Nanobody variants against chloramphenicol acetyltransferase

The target is chloramphenicol acetyltransferase: MKKIEFGSVHRKKHFDFFNGMNHPHFNITANIEITAFVKYVKASELPLTFSLVYLLSKTANDIPEFRWRIRNGSIIEHESVHPSFTVPTDEADVFSFCTVDHAEKASDFIKRAQKVKEDMKKNPSMEDEPGRDDFLFMSAIPWISFTGIQHAMSYHPHDSVPRISWGRFFGQSGATLMPLSVQAHHALVDGWHMGQFFQTFEEMAKNPSAYLQ

The starting nanobody, numbered sequentially along its chain, is: QVQLVESGGGLVQAGGSLRLSCAASRYLSRMVVLAWFRRAPGKEREFVAAIIAADGFTYYADSVKGRFTISRDHAKNTVSLQMNSLRPEDTAVYYCAIMAGMMISPEERFYGYWGQGTRVTVSA

Predicted structure:
Amino acid sequence: MKKIEFGSVHRKKHFDFFNGMNHPHFNITANIEITAFVKYVKASELPLTFSLVYLLSKTANDIPEFRWRIRNGSIIEHESVHPSFTVPTDEADVFSFCTVDHAEKASDFIKRAQKVKEDMKKNPSMEDEPGRDDFLFMSAIPWISFTGIQHAMSYHPHDSVPRISWGRFFGQSGATLMPLSVQAHHALVDGWHMGQFFQTFEEMAKNPSAYLQ
Amino acid sequence: QVQLVESGGGLVQAGGSLRLSCAASRYLSRMVVLAWFRRAPGKEREFVAAIIAADGFTYYADSVKGRFTISRDHAKNTVSLQMNSLRPEDTAVYYCAIMAGMMISPEERFYGYWGQGTRVTVSA
């Protein structure tokens, strides 16, 4: 990880302004077309949740500001951030969770995720290392095709780990849509970075064979 | 396997206080919700309170708001329920439970891990 030094007075002013707020987090929620993604995952017999989490993780890892964290009033940048996410179980309403290291290739990530899930069944590891903040917190909300959502966040000290959630898939005009929510600390991430996140993820979901190798 | 062990139950007079504790056998991921449920004699188990491990957000059933406080000690890997101004209708077996996720649900069907329970009796 490396400490970030601001390249401009404007970027430093932006950081100072939002880092001084009581409620510095913001959320964008939008529907994403995932028709091609769902079709490809099914035809390829890929695990749906692990494939989805991989694309979300790749999107965040490709945008430096989603790898930024606030520590002791400074910005640090991680080389990689790792999804910690909910996983469906054989019990219809019960979820488990996994923390899986991000990988450059989808096949490597999915293999890791499957092993972690199997290990959690037999010998659950529920431990978070103290002080670790190189996560992306992700969860499914499969009961609702939500139009808006907001996660609770710690205010003091401010939690700077992004939260990513997706809702129940639904059909509209022959397409399959997924509600997607991204919540981040505004001192690190602004509307431009959020736009990059949503547009990049949508591009990957429309071209899944290019990104799920 | 995660084991949850509740303690702190007992007999107390109305208006009194008790503090329940729940210890987990392993440190818990921040991707969980920790909750207390209770079962009164002859009734179904009902939600009492919950806390999101990642951020400390709490939620309470209406019947206990202002009287009960849920808290978590991450270093000791415990969740506690401080129960003040106890009433006879608070008499129940109290259970600690864990659900994966970042959003609280009061529905017991979403909780995959349960303790054995600790009995609280509030005398008139």

Every structure and every effect on binding described here comes from computation, not from experiment.

1. Would D55M+R109D tighten or loosen the grip on the target? Loosen it, by prediction. The binder loses a negative charge in CDR2 and swaps a positive charge for a negative one in CDR3. Neither this variant nor the starting design can be placed reliably on the target, so contacts offer no explanation. The starting design remains the template, the best design so far, on which the next trial builds.

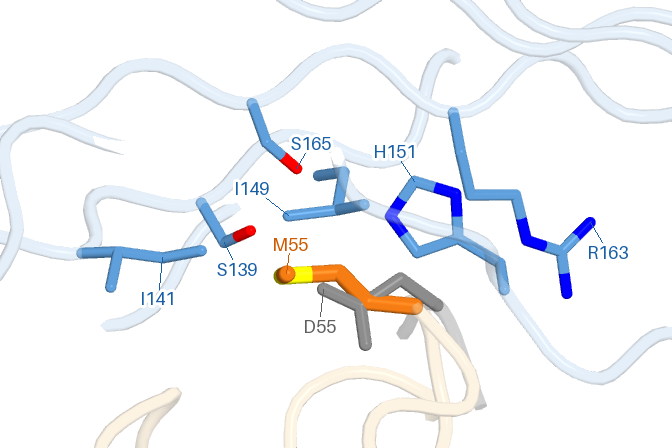
D55M near target Ile141, Ile149, His151 and Arg163, with the old binder overlaid on the new pose, the old side chain gray, the new one orange and target residues blue. Only one of the repeated predictions is pictured each time, with dashes for its possible hydrogen bonds; the text counts only contacts that most of the models share.

2. After R30G+D55E+F110W, does the binder attach better than before? No, it is expected to attach less well. Glycine removes a side chain from CDR1, glutamate lengthens the acid in CDR2, and tryptophan enlarges a ring in CDR3. The pose is still uncertain, and no one mutation can be blamed.

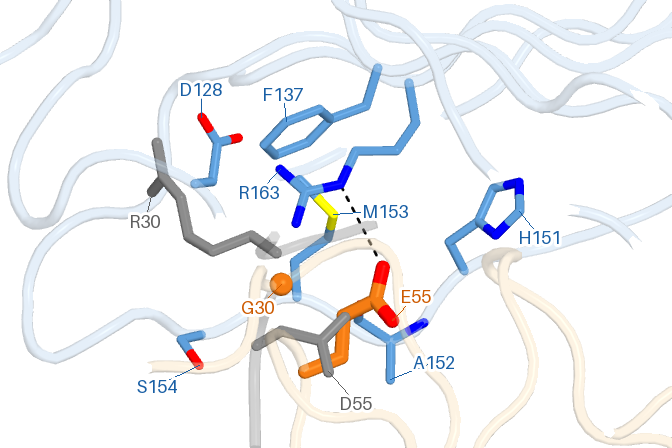
D55E and R30G, shown with target Asp128, Phe137, Met153 and Arg163.

3. Would the S29H variant bind better or worse than the template? Neither; predicted binding is about the same. In CDR1, His29 hydrogen-bonds to target Ser84, forms a backbone-to-backbone hydrogen bond with target Met126, and lies against that residue and the target's Phe97, Glu127, Asp128 and Phe137. These plausible contacts bring no clear gain, so the binder keeps Ser29.

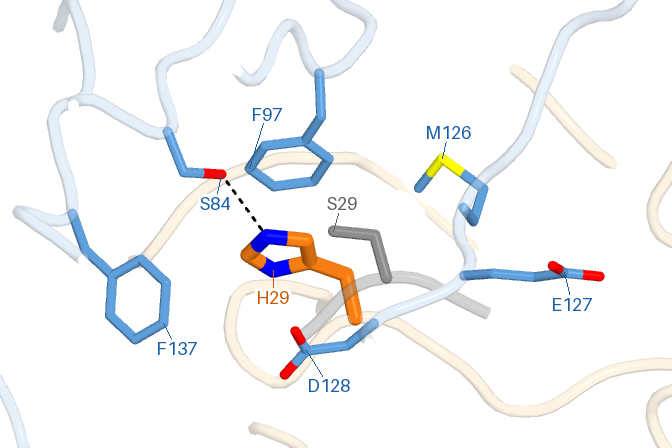
S29H among target Ser84, Phe97, Met126, Asp128 and Phe137.

4. Does L28I+M31Y make the binder bind better? No, modelled binding is worse. Both mutations lie in CDR1, where isoleucine moves a branch closer to the backbone and tyrosine replaces a flexible chain with a rigid ring. Without a dependable pose before or after, the cause stays open.

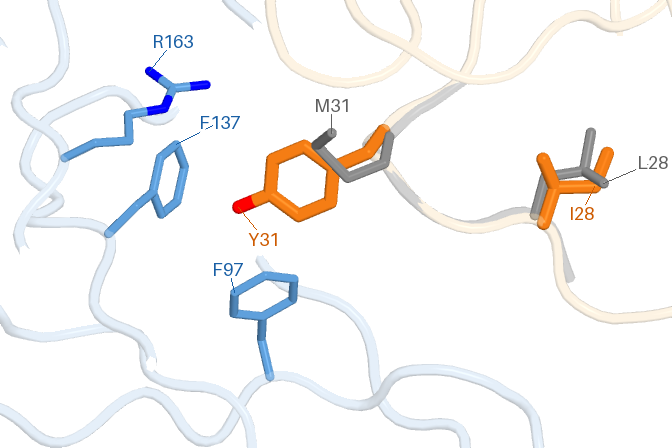
M31Y and L28I near target Phe97, Phe137 and Arg163, with the old binder overlaid on the new pose.

5. Could R30W boost binding to the target? Yes, it is predicted to. Whereas the Arg30 binder has no settled pose, Trp30 in CDR1 rests against target Asp128, Phe135 and Phe137, and its backbone hydrogen-bonds to that aspartate. A hydrophobic side chain probably suits the two phenylalanines better than a charged one does. This variant becomes the template.

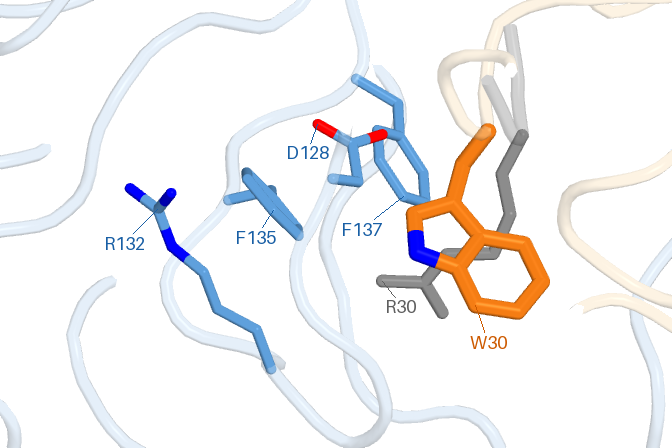
R30W beside target Asp128, Arg132, Phe135 and Phe137.

6. Does the R26G variant represent an improvement? No, a large predicted regression. Arg26 in CDR1 leans on target Pro124, and with glycine there the binder can no longer be placed with confidence. Losing that contact may matter, as may the extra backbone freedom that glycine gives the loop carrying Trp30.

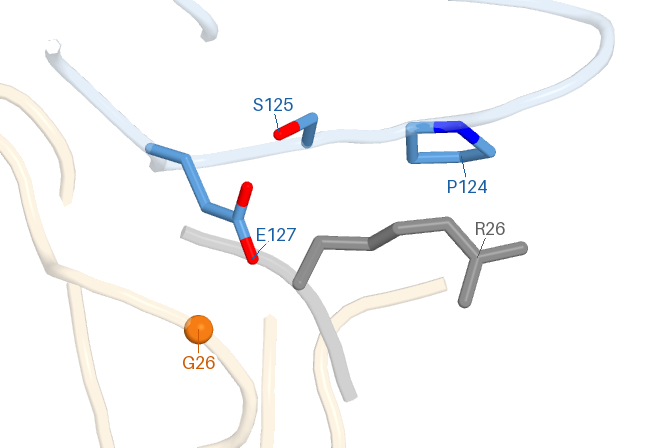
R26G beside target Pro124, Ser125 and Glu127.

7. Would F110R tighten or loosen the grip? Loosen it greatly, in the model. Phe110 in CDR3 sits against target Asp93 and Trp143, while the Arg110 variant has no reliable pose. Arginine might look like a natural partner for the aspartate, but the result suggests that the fit of the phenyl ring counts for more than a possible charge pair.

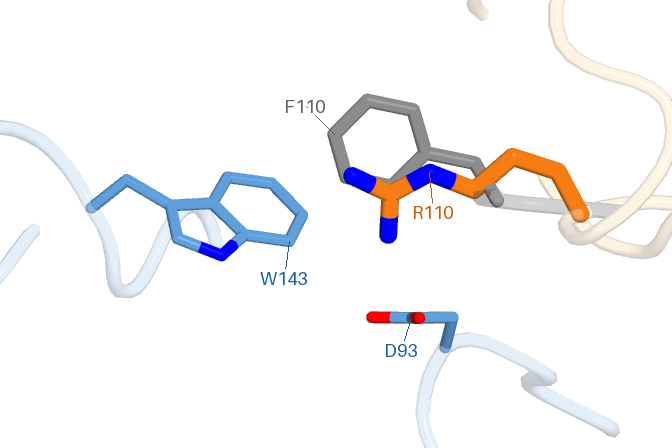
F110R with target Asp93 and Trp143.

8. After R26F+W30M+D55S, does the binder attach better? Yes, it is predicted to attach better. Phe26 keeps the contact with target Pro124, while Met30 retains only target Phe137 of the tryptophan's partners. Ser55 lies against target Ala152 and Met153, giving up the aspartate's salt bridge to target Arg163, its contact with target Ser154 and its hydrogen bond to the backbone of target Met153. Elsewhere, binder Met31 gains target Met138 and Ser139, and binder Tyr113 hydrogen-bonds to target Ser96. Smaller side chains may let the loops settle better, though no mutation is tested alone. All three enter the template.

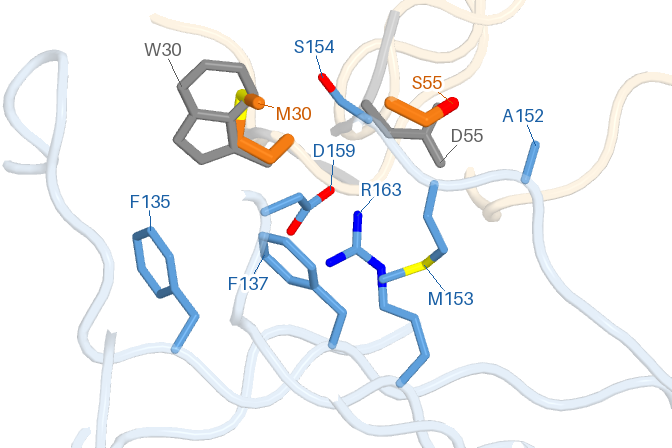
D55S and W30M with target Phe135, Phe137, Ala152, Met153 and Arg163.

9. Would F26R+M31R+R109K bind better or worse than the template? Far worse, by prediction. Binder Met31 fits against target Ser84, Phe85, Phe137, Met138 and Ser139. Arg31 instead hydrogen-bonds to target Ser84, touches target Phe97 and Phe137, and forms a salt bridge with target Asp128. Lys109 preserves the salt bridge to target Asp93, and Arg26 finds no lasting partner. The pose shifts, adding contacts along target Met126 to Asp128 but taking binder Met30 and Ala54 off target Phe137, and binder Ser55 off target Met153. The new polar bonds apparently fail to repay the lost packing.

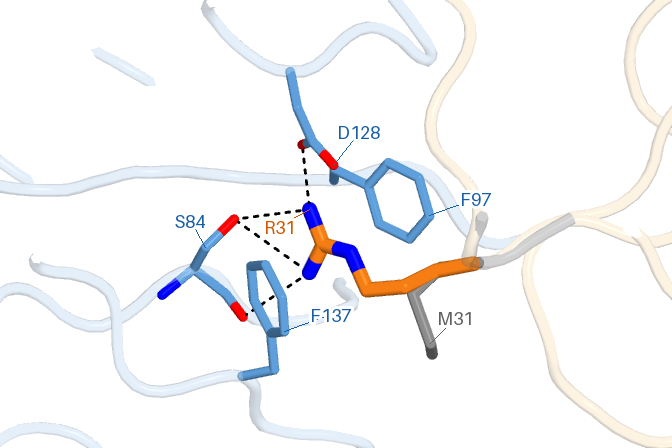
M31R with target Ser84, Phe97, Asp128 and Phe137, the old binder superposed on the new pose.

10. Could M30V+A54T+S55H boost binding? No, it likely reduces it, according to the model. Val30 meets target Phe97 in place of Phe137. In CDR2, Thr54 gives up alanine's contact with target Phe137 and only grazes target Arg163. His55 hydrogen-bonds to the backbone of target Ala152 but trades target Met153 for Ser154. Binder Ser29 and Met31 also lose contacts, so poorer hydrophobic packing is a plausible cause.

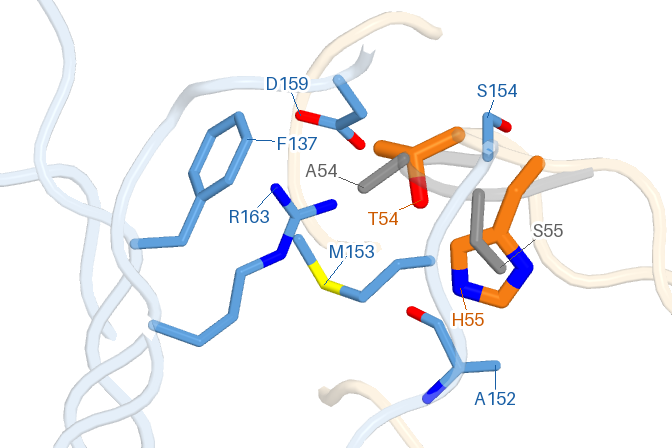
S55H and A54T near target Phe137, Ala152, Ser154 and Arg163.

11. Is V32I+F57L+F110I an improvement? No, a predicted regression. Ile32 in CDR1 still meets target Phe97, and Leu57 in CDR2 still meets target Ala152. Ile110, however, loses target Trp143 and only brushes target Asp93 and Val94. Packing also lapses between binder Arg109 and target Asp93, and between binder Ser55 and target Met153. The contacts point toward position 110, but the trial does not isolate it.

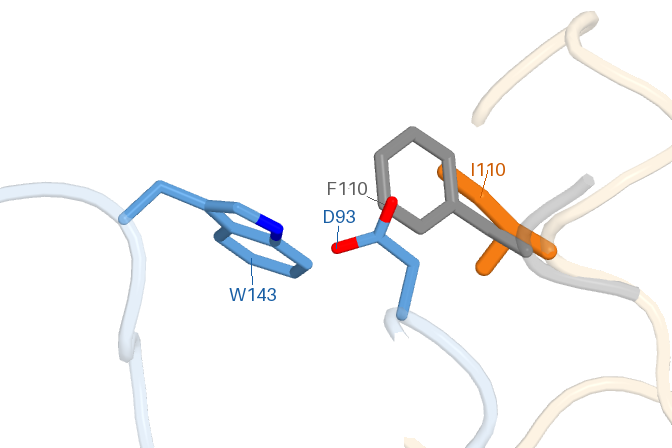
F110I beside target Asp93 and Trp143.

12. Would M30W+S105F tighten or loosen the grip? Tighten it, the prediction says. Trp30 spans target Phe135 and Phe137, where methionine reaches only the latter. In CDR3, Ser105 has no consistent partner, whereas Phe105 rests on target Trp143. Each mutation adds contact between aromatic rings, and either or both could account for the gain. Both join the template.

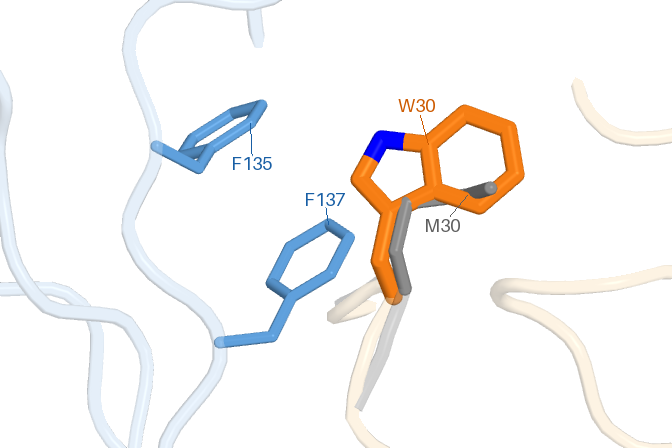
M30W with target Phe135 and Phe137.

13. After M31L+A54Y, does the binder attach better? No, it is expected to attach less well. Leu31 keeps target Phe137 but exchanges the target's Ser84, Met138 and Ser139 for Phe85 and Thr86. Tyr54 reaches target Asp159 and Val161 yet lacks alanine's backbone hydrogen bond to target Arg163. Although binder Met102 and Met103 gain contacts, binder Ser55 leaves target Ala152 and binder Tyr113 loses its bond to target Ser96. The new shapes seem to disturb the surrounding fit.

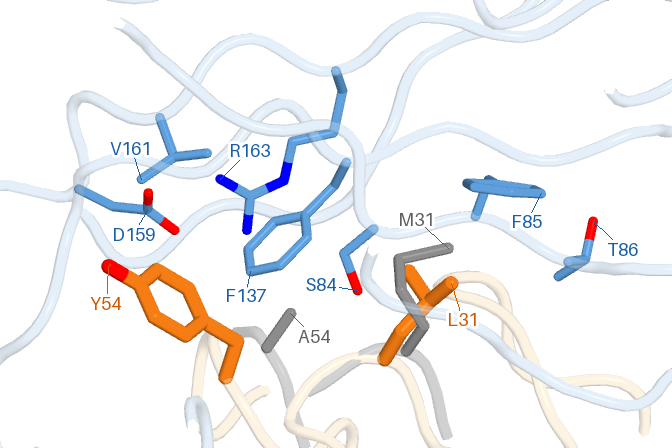
M31L and A54Y with target Phe85, Thr86, Phe137, Asp159 and Arg163.

14. Would the S55R variant bind better or worse than the template? Far worse, as modelled. Ser55 sits against target Ala152 and Met153, but the variant adopts a different pose, with Arg55 against target Phe97, Phe135 and Phe137 and salt-bridged to target Asp128. The long, charged side chain probably cannot be accommodated at the original site, which lies near the target's positive Arg163.

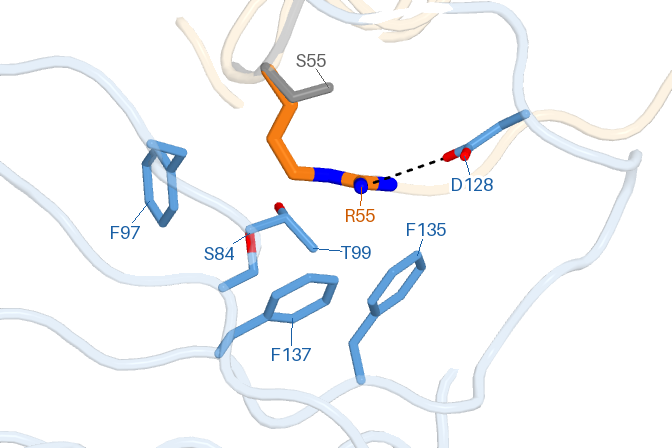
S55R near target Phe97, Asp128, Phe135 and Phe137, with the old binder overlaid on the new pose.

15. Does F26R+F110E make the binder bind better? No, predicted binding falls sharply. Phe26 only skims target Phe97 and Ser125, and Arg26 settles on target Pro124. Glu110 still touches target Trp143 but brings a negative charge close to target Asp93, and binder Arg109 loses its packing on that aspartate. Repulsion is a likely contributor, although position 26 may share the blame.

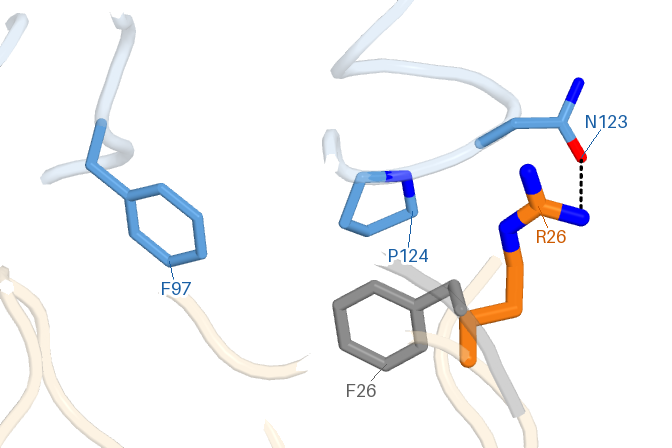
F26R with target Phe97, Asn123 and Pro124.

16. Could I52M+S55L boost binding? No, a large reduction is expected. In the template's CDR2, Ile52 makes only glancing contact with target Ala152, and Ser55 lies against target Ala152 and Met153. The variant has no trustworthy pose, so crowding by the longer side chains is only a guess.

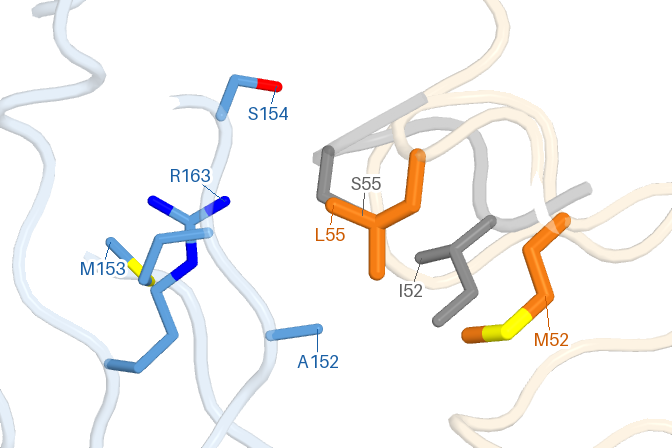
S55L and I52M near target Ala152, Met153, Ser154 and Arg163.

17. Does S55T+F105M represent an improvement? No, a large regression in predicted binding. Thr55 keeps target Met153 and makes a backbone hydrogen bond to target Ser154, but leaves target Ala152. Met105 does not maintain phenylalanine's contact with target Trp143, and the pose shifts. The added branch, the missing ring or both may be responsible.

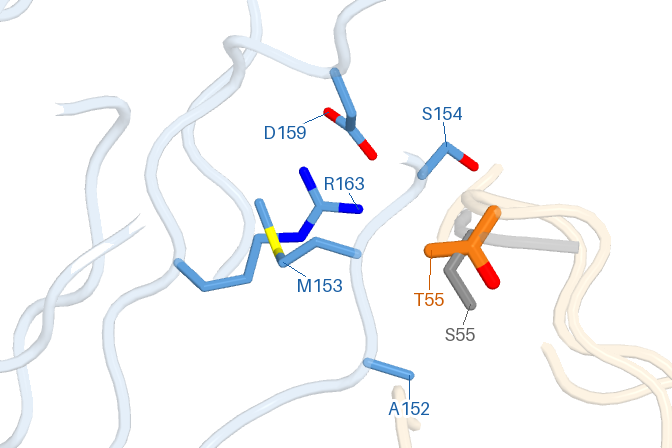
S55T beside target Ala152, Met153, Ser154 and Arg163.

The best design overall is the template from trial 12, which differs from the start by R26F+R30W+D55S+S105F. It is predicted to bind far better than the start, with moderate confidence in the modelled interface. Its sequence is: QVQLVESGGGLVQAGGSLRLSCAASFYLSWMVVLAWFRRAPGKEREFVAAIIAASGFTYYADSVKGRFTISRDHAKNTVSLQMNSLRPEDTAVYYCAIMAGMMIFPEERFYGYWGQGTRVTVSA

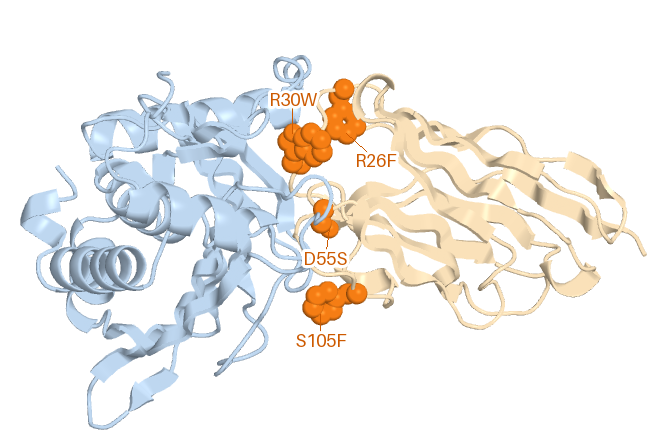
The whole final complex, with the target pale blue, the binder pale orange and the side chains that differ from the start as orange spheres.

The predictions favor a binder that covers the target's aromatic residues with well-fitted hydrophobic side chains. In CDR1, that means tryptophan at 30 against target Phe135 and Phe137, and flexible, unbranched methionine at 31 along target Phe137 to Ser139. Binder Ser29, Val32, Ala100 and Tyr113 gather around target Phe97, and the tyrosine also hydrogen-bonds to target Ser96. In CDR2, small residues are preferred: alanine at 54 beside target Phe137 and Arg163, and serine at 55 against target Ala152 and Met153. In CDR3, the favored arrangement has phenylalanines at 105 and 110 on target Trp143, Arg109 paired with target Asp93, and Met102 and Met103 reaching target His151 and Ile141, respectively.

The clearest things to avoid, each tested alone, are glycine at binder position 26 and arginine at 55 or 110. Combined mutations argue less directly against bulk at 54 or 55, replacing Met31, and placing an acid near target Asp93. A new salt bridge or hydrogen bond is not expected to help when it comes at the cost of the existing packing.